Nanobody side chains against a bacterial glutathione S-transferase

This site on glutathione S-transferase from Pseudomonadota posed a problem of mixed chemistry. Its helices and loops set hydrophobic residues among glutamates and lysines, so a binder had to cover nonpolar surface while accommodating charges that are costly to take out of water. All structures and binding outcomes here were computed, not measured.

Target sequence: MRPEEKVHQPWLDRQWSKAERALDALNEAPPRLAGKLHAGHLAVAAALGYLNLRFEGKWERGRPKLKRWLKRFEEVHPELAKLLPHE

Starting nanobody: QVQLVETGGGLVQAGGSLRLSCAASGRTFSYLIIAWFRQAPGTEREFVALINIRGSTNYADSVKGRFVISRDNDKNMAYLQMNSLKSEDTAIYYCGARFVLFGSRPRSEDSYSYWGQGTQVTVSS

The predicted pose of the binder on its target:
Amino acid sequence: MRPEEKVHQPWLDRQWSKAERALDALNEAPPRLAGKLHAGHLAVAAALGYLNLRFEGKWERGRPKLKRWLKRFEEVHPELAKLLPHE
Amino acid sequence: QVQLVETGGGLVQAGGSLRLSCAASGRTFSYLIIAWFRQAPGTEREFVALINIRGSTNYADSVKGRFVISRDNDKNMAYLQMNSLKSEDTAIYYCGARFVLFGSRPRSEDSYSYWGQGTQVTVSS
């Protein structure tokens, strides 16, 4: 472990807490998939795909609405899902 | 909605071979990662093999070198060729499918959204 990683640990904990609060807010009110697709849908799907790649999908813990939302997004937009971050 | 149907199970002698098929409904097959899992009585469903949308494969250590997963997107089919079968391979084999964003642990059954009914493979000594 590098020395700068030790110095940055409190900052990294704060950034992760911010991400968790954002994920909780999205779980309470996911972007509606009915109607016109917009940049917010793509941004959320891309972020979740990235979190699956980099953070082993820990975002799913306690977030069943957002989990169902992502599943539905892929069912409706499989061609777009294919283009976003994934394994 | 994706529906999956497994076929090709049966009784086979140890050392023998068997080919399982997984037929998928609809026009979304080419966007799906396909996996085979198996479950023996009294055990948890365990990962066997997967094939992603680009044809890359991954295998459980217990089946490497003996099993081959493949897919035919034109026919909406995936296959599991099982060679050098052992009594330990006796199980119900399930085909599972997922789209590419869902699921973070590709060897975990909770990463798969669609499942077939399963097909029994029994390996006799």
């Amino acid at each position: 472990m590098r020395p700068e990683e030790k110095v940055h640990q409190p900052w990294l904990d704060r950034q992760w807490s911010k991400a968790e609060r954002a994920l909780d807010a999205l779980n309470e009110a996911p972007p509606r998939l009915a109607g016109k697709l917009h940049a917010g849908h793509l941004a959320v799907a891309a972020a979740l795909g990235y979190l699956n790649l980099r953070f082993e999908g820990k975002w799913e813990r306690g977030r069943p609405k957002l989990k169902r939302w992502l599943k539905r997004f892929e069912e409706v937009h499989p061609e777009l899902a294919k283009l976003l971050p994934h394994e | 909605q994706v529906q999956l149907v497994e076929t090709g199970g049966g009784l086979v002698q140890a050392g023998g071979s068997l080919r399982l098929s997984c037929a998928a409904s609809g026009r979304t097959f080419s966007y799906l990662i396909i996996a085979w899992f198996r479950q023996a009585p009294g055990t948890e469903r365990e990962f066997v093999a997967l094939i992603n949308i680009r044809g890359s494969t991954n295998y459980a250590d217990s089946v490497k070198g003996r099993f081959v997963i493949s897919r035919d997107n034109d026919k909406n089919m995936a296959y599991l060729q099982m060679n050098s079968l052992k009594s330990e391979d006796t199980a119900i084999y399930y085909c599972g499918a997922r789209f590419v964003l869902f699921g973070s642990r590709p060897r975990s059954e909770d990463s798969y959204s669609y499942w077939g009914q399963g097909t029994q493979v029994t390996v006799s000594s």

Numbering is sequential along each chain, not by an antibody scheme. The nanobody initially made most of its contacts through CDR3, with a few from CDR1 and CDR2. Each design was made from, and compared with, the best so far, called the reference.

1. The first design put phenylalanine in place of Tyr31, a CDR1 residue lying against target Pro78, Glu79 and Lys82. In the model, this left the binder about as sticky as before, and the reference stood. The new ring touched the same residues, suggesting that the hydroxyl contributed little.

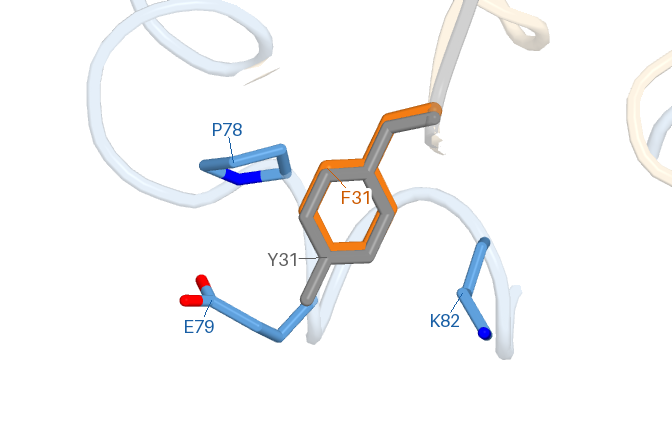
Phenylalanine in place of Tyr31, with the old side chain gray, the new one orange, and target Pro78, Glu79 and Lys82 blue. The close-ups each come from a single predicted structure, whose polar contacts are dashed; some don't hold up in repeat predictions, and the text doesn't count them.

2. Leucine in place of Phe99 came together with proline in place of Phe102, both in CDR3. Phe99 had rested on target Glu74, Glu75 and Pro78, while Phe102 met Lys67 and Lys71 and made a backbone hydrogen bond to Glu74. With both changes, predicted engagement was severely impaired. The binder could not be placed reliably. Proline lacks an amide hydrogen and restricts the backbone, which may have disrupted the loop, but neither change was tested alone.

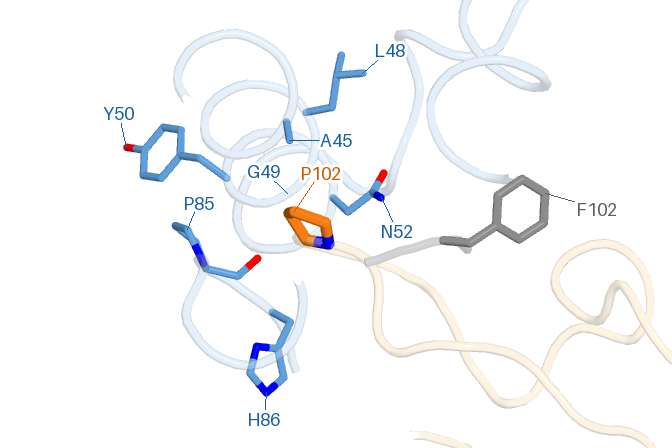
Proline in place of Phe102, laid onto the earlier pose, near target Gly49, Asn52 and His86.

3. Arginine in place of Phe99 exchanged the ring on target Glu74, Glu75 and Pro78 for a positive charge. Against the reference, its computed binding was judged far worse. No dependable pose emerged. Nearby glutamates were apparently not enough to make a long, charged side chain fit.

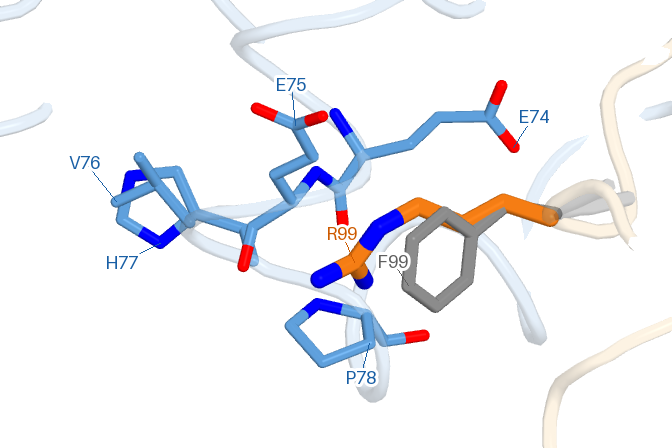
Arginine in place of Phe99, laid onto the earlier pose, near target Glu74, Glu75 and Pro78.

4. Serine in place of Ile53 altered the CDR2 residue that leaned on target Lys82. Carrying serine, the binder was predicted to bind worse than the reference. Its placement was uncertain, but a small polar group would plausibly cover the lysine's hydrocarbon stem less well.

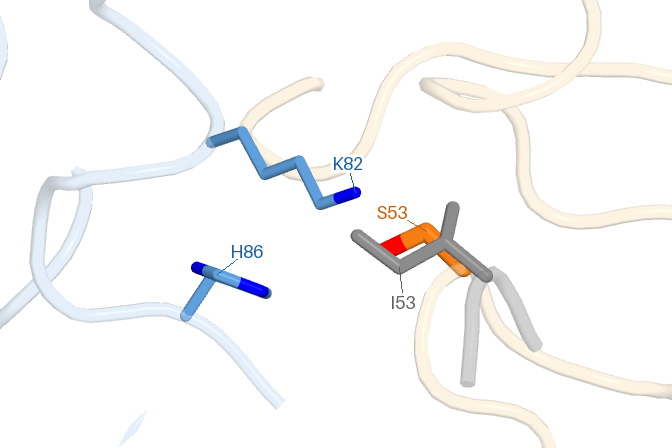
Serine in place of Ile53, with target Lys82 and His86.

5. Arginine in place of Pro106 changed a CDR3 position with no consistent target contact. The model estimated that this boosted binding, and the design became the reference. Arg106 lay against target Glu87 and formed a salt bridge with it, so the gain probably came from reaching a carboxylate that proline could not.

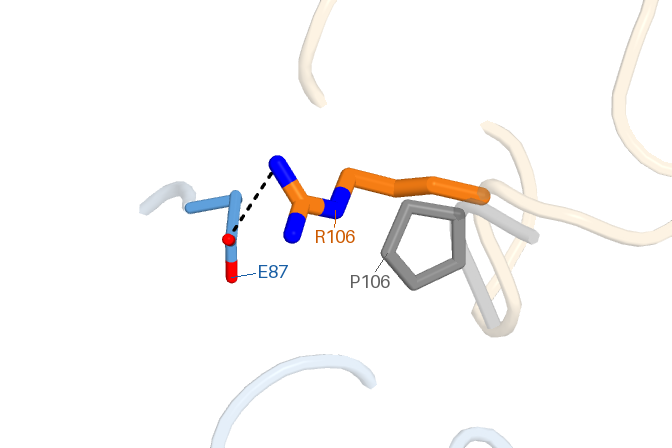
Arginine in place of Pro106, with target Glu87.

6. Arginine in place of Phe99 was tried again, now alongside Arg106, removing the ring from target Glu74, Glu75 and Pro78. This rendered the modelled binder far less sticky. Again there was no trustworthy pose, and the repetition suggested a difficulty independent of position 106.

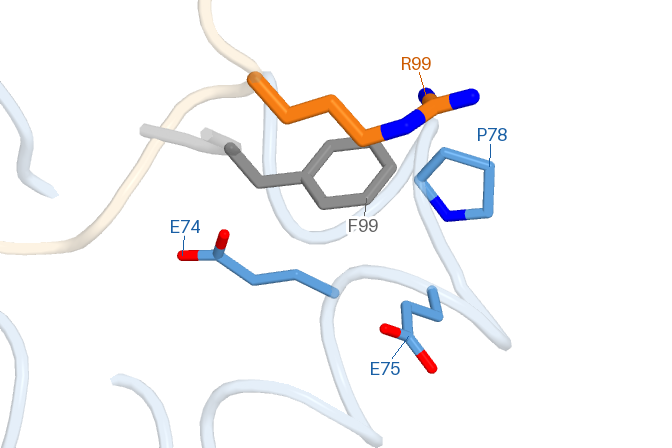
Arginine in place of Phe99, with target Glu74, Glu75 and Pro78.

7. Next came arginine in place of Ser104, a CDR3 residue that touched target Asn52 and Glu56 and hydrogen-bonded to the Glu56 backbone. With this change, engagement was expected to be impaired. Arginine met target Glu56 and Gly57 but lacked the hydrogen bond and approached target Arg61. Both the lost bond and charge repulsion could have contributed.

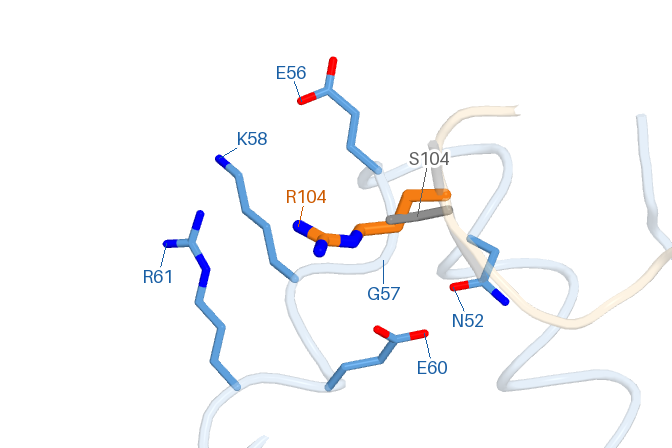
Arginine in place of Ser104, with target Asn52, Glu56, Gly57 and Arg61.

8. Methionine in place of Phe99 offered a flexible, uncharged chain where the ring had met target Glu74, Glu75 and Pro78. Compared with the reference, its predicted binding was judged worse. Methionine kept Glu74 and Pro78 but lost Glu75, while binder Val100 gained target Ala81. As with arginine, a long, mobile side chain may have been costly to accommodate here.

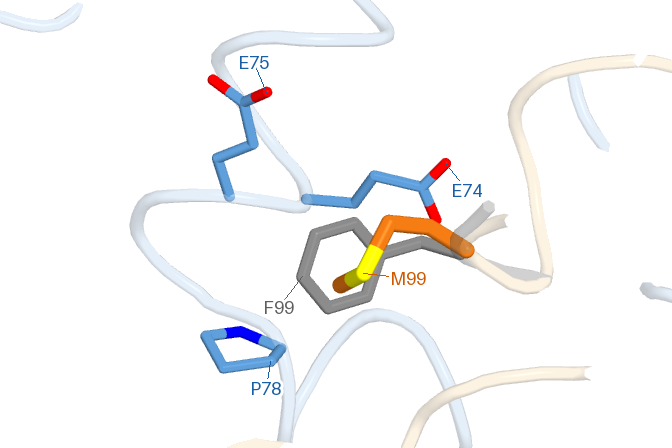
Methionine in place of Phe99, with target Glu74, Glu75 and Pro78.

9. Glutamate in place of Gly103 added a side chain where CDR3 had only brushed target Asn52 and Glu60. Carrying it, the binder was computed to bind worse than the reference. Glu103 lay against target Glu87 and hydrogen-bonded to its backbone, but bringing two negative charges together probably outweighed that bond.

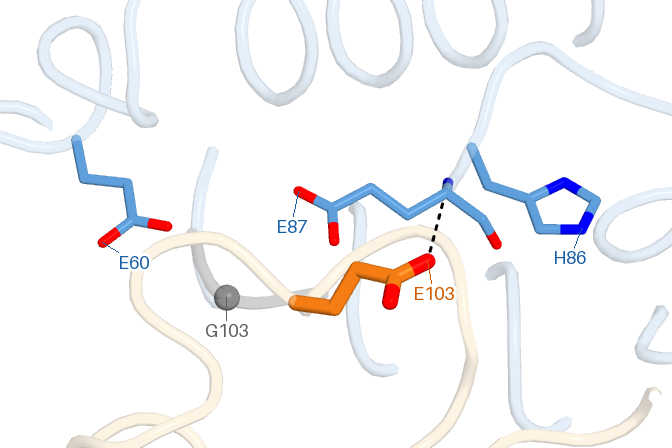
Glutamate in place of Gly103, with target Glu60, His86 and Glu87.

10. Glutamine in place of Ser113 lengthened a CDR3 residue that, in the reference, just grazed target Lys71. By the model's estimate, this diminished binding. Glutamine also only grazed the lysine, so the contacts did not explain the loss.

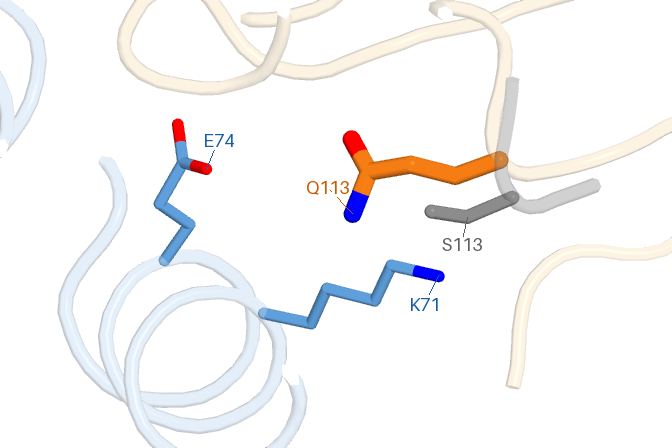
Glutamine in place of Ser113, with target Lys71 and Glu74.

11. Tryptophan in place of Ser113 brought a large ring to the same glancing contact with target Lys71. In the prediction, it made the binder stickier, and this design, retaining Arg106, became the reference. Trp113 packed against Lys71, probably because a broad indole suits a lysine stem. Neighbouring shifts may also have mattered: binder Phe102 gained target Trp59, Glu60 and Leu70 but lost its backbone bond to Glu74, and binder Ser104 let go of target Glu56.

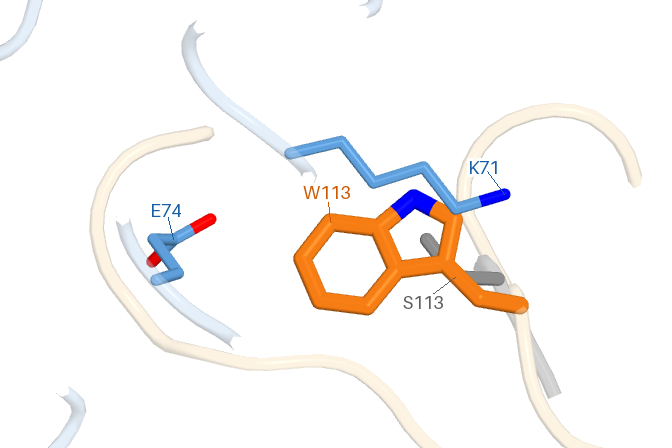
Tryptophan in place of Ser113, with target Lys71 and Glu74.

12. Glutamate in place of Leu101 changed a CDR3 residue nestled among target Leu70, Phe73, Glu74, Ala81 and Leu84, with backbone hydrogen bonds to target Asn52 and Glu74. With glutamate there, predicted engagement was greatly impaired. No reliable pose remained. The likely cause was the cost of burying a carboxylate in a mostly hydrophobic pocket.

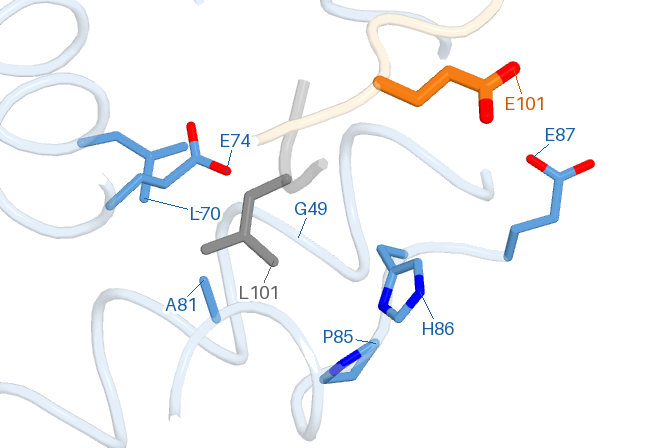
Glutamate in place of Leu101, laid onto the earlier pose, near target Leu70, Glu74 and Ala81.

13. Histidine in place of Arg106 removed a side chain that by now hydrogen-bonded to target Asn52 and formed its salt bridge with Glu60. Set against the reference, its modelled binding was judged worse. Histidine, shorter and mostly neutral, held no steady contact, suggesting that reach and charge mattered. Binder Leu101 also lost target Phe73. Binder Phe102 gave up target Trp59 and Glu60 while recovering its bond to Glu74, and binder Ser104 again touched target Glu56.

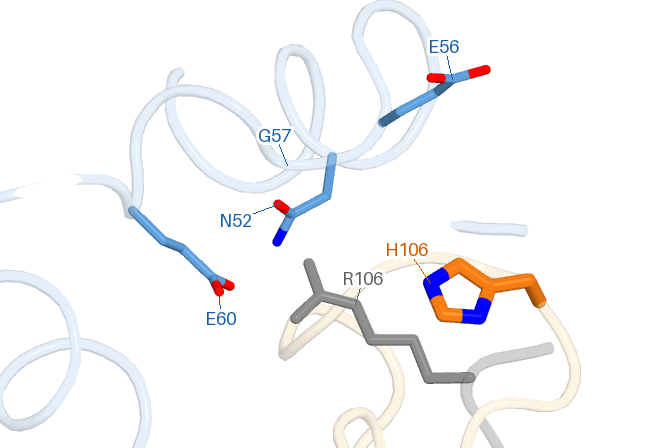
Histidine in place of Arg106, with target Asn52, Glu56 and Glu60.

14. This design combined lysine in place of Arg98 with glycine in place of Phe99. Arg98 had no lasting target contact, whereas Phe99 still rested on target Glu74, Glu75 and Pro78. Carrying both, the binder was predicted to bind better and became the reference. Lys98 made no steady contact either, and Gly99 merely skimmed Glu74. Elsewhere, binder Arg106 gained target Glu56, Trp113 gained Glu75, and Asp110 made a backbone hydrogen bond to Lys67. Binder Phe102 lost its packing against target Trp59 and Glu60, as did Tyr114 against Glu75. The loop may have resettled more favorably, though neither change could be credited alone.

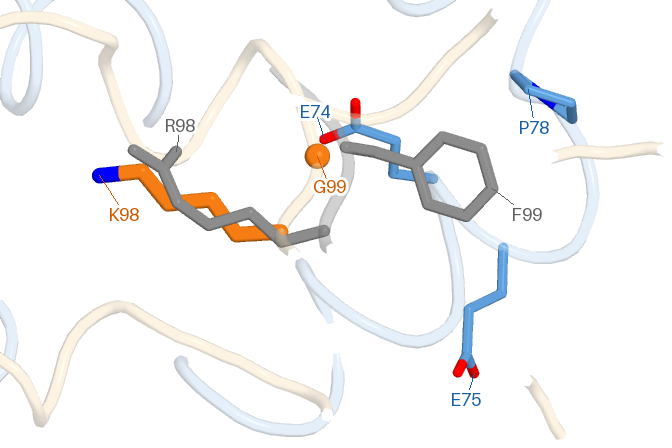
Glycine in place of Phe99 and lysine in place of Arg98, with target Glu74, Glu75 and Pro78.

15. Tyrosine in place of Phe102 added a hydroxyl to the ring lying on target Lys67, Leu70 and Lys71. The model estimated that this weakened binding. Tyrosine kept Leu70 and hydrogen-bonded to the backbones of both lysines. However, binder Leu101 traded target Leu70 and Phe73 for Gly49, and binder Asp110 lost its bond to Lys67. Satisfying the hydroxyl may have pulled the loop from a better seat.

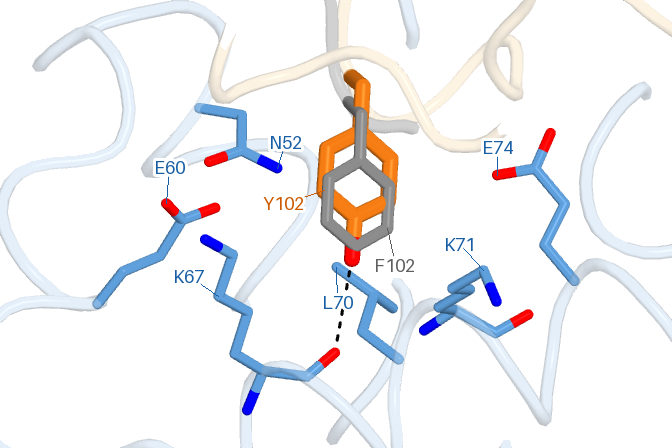
Tyrosine in place of Phe102, with target Lys67, Leu70 and Lys71.

16. Proline in place of Tyr31 was paired with isoleucine in place of Leu101. The tyrosine had covered target Pro78, Glu79 and Lys82, and the leucine had occupied the pocket including Leu70, Phe73 and Leu84. Together they rendered the modelled binder far less sticky. Pro31 scarcely reached target Glu74 and Pro78, while Ile101 kept its backbone bonds and most packing but lost Leu84. Poorer coverage at either site could have been responsible.

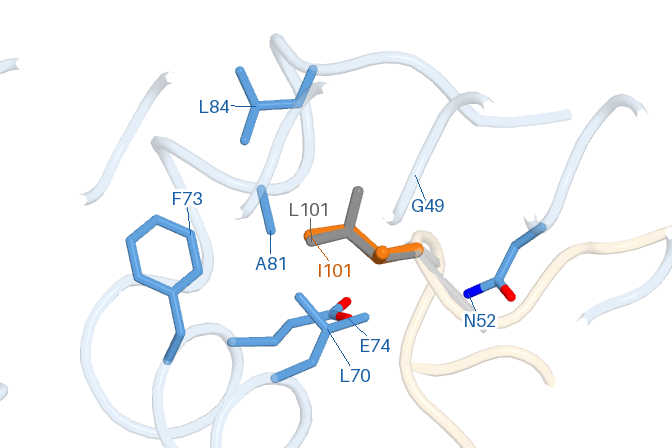
Isoleucine in place of Leu101, with target Leu70, Phe73, Ala81 and Leu84.

The best overall was design 14, carrying Lys98, Gly99, Arg106 and Trp113. Its predicted binding was far better than that of the starting nanobody, although its interface was modelled with only moderate confidence.

Final sequence: QVQLVETGGGLVQAGGSLRLSCAASGRTFSYLIIAWFRQAPGTEREFVALINIRGSTNYADSVKGRFVISRDNDKNMAYLQMNSLKSEDTAIYYCGAKGVLFGSRRRSEDSYWYWGQGTQVTVSS

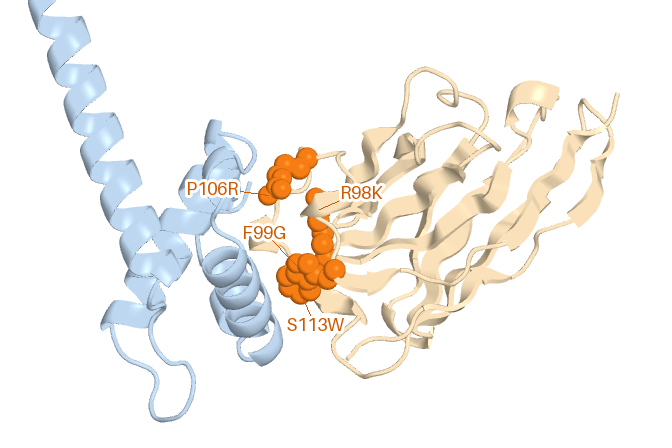
The final complex, with the target pale blue, the binder pale orange, and side chains that differ from the start as orange spheres.

The predictions favored a binder anchored through CDR3, with leucine at 101 in the target's hydrophobic pocket and phenylalanine at 102 across Lys67, Leu70 and Lys71. Backbone hydrogen bonds tied binder Val100 and Leu101 to target Glu74, and Leu101 to target Asn52. Around that core, they favored a long, positive side chain at 106 to reach target carboxylates, a broad aromatic at 113 against target Lys71, Glu74 and Glu75, and lysine and glycine as a pair at 98 and 99. An aromatic ring at 31 and isoleucine at 53 covered the region around target Lys82, while binder positions 103 and 104 were best left small among the options tried. The predictions disfavored negative charge in the pocket, a hydroxyl on the ring at 102, long flexible side chains at 99, and charges placed beside like charges on the target.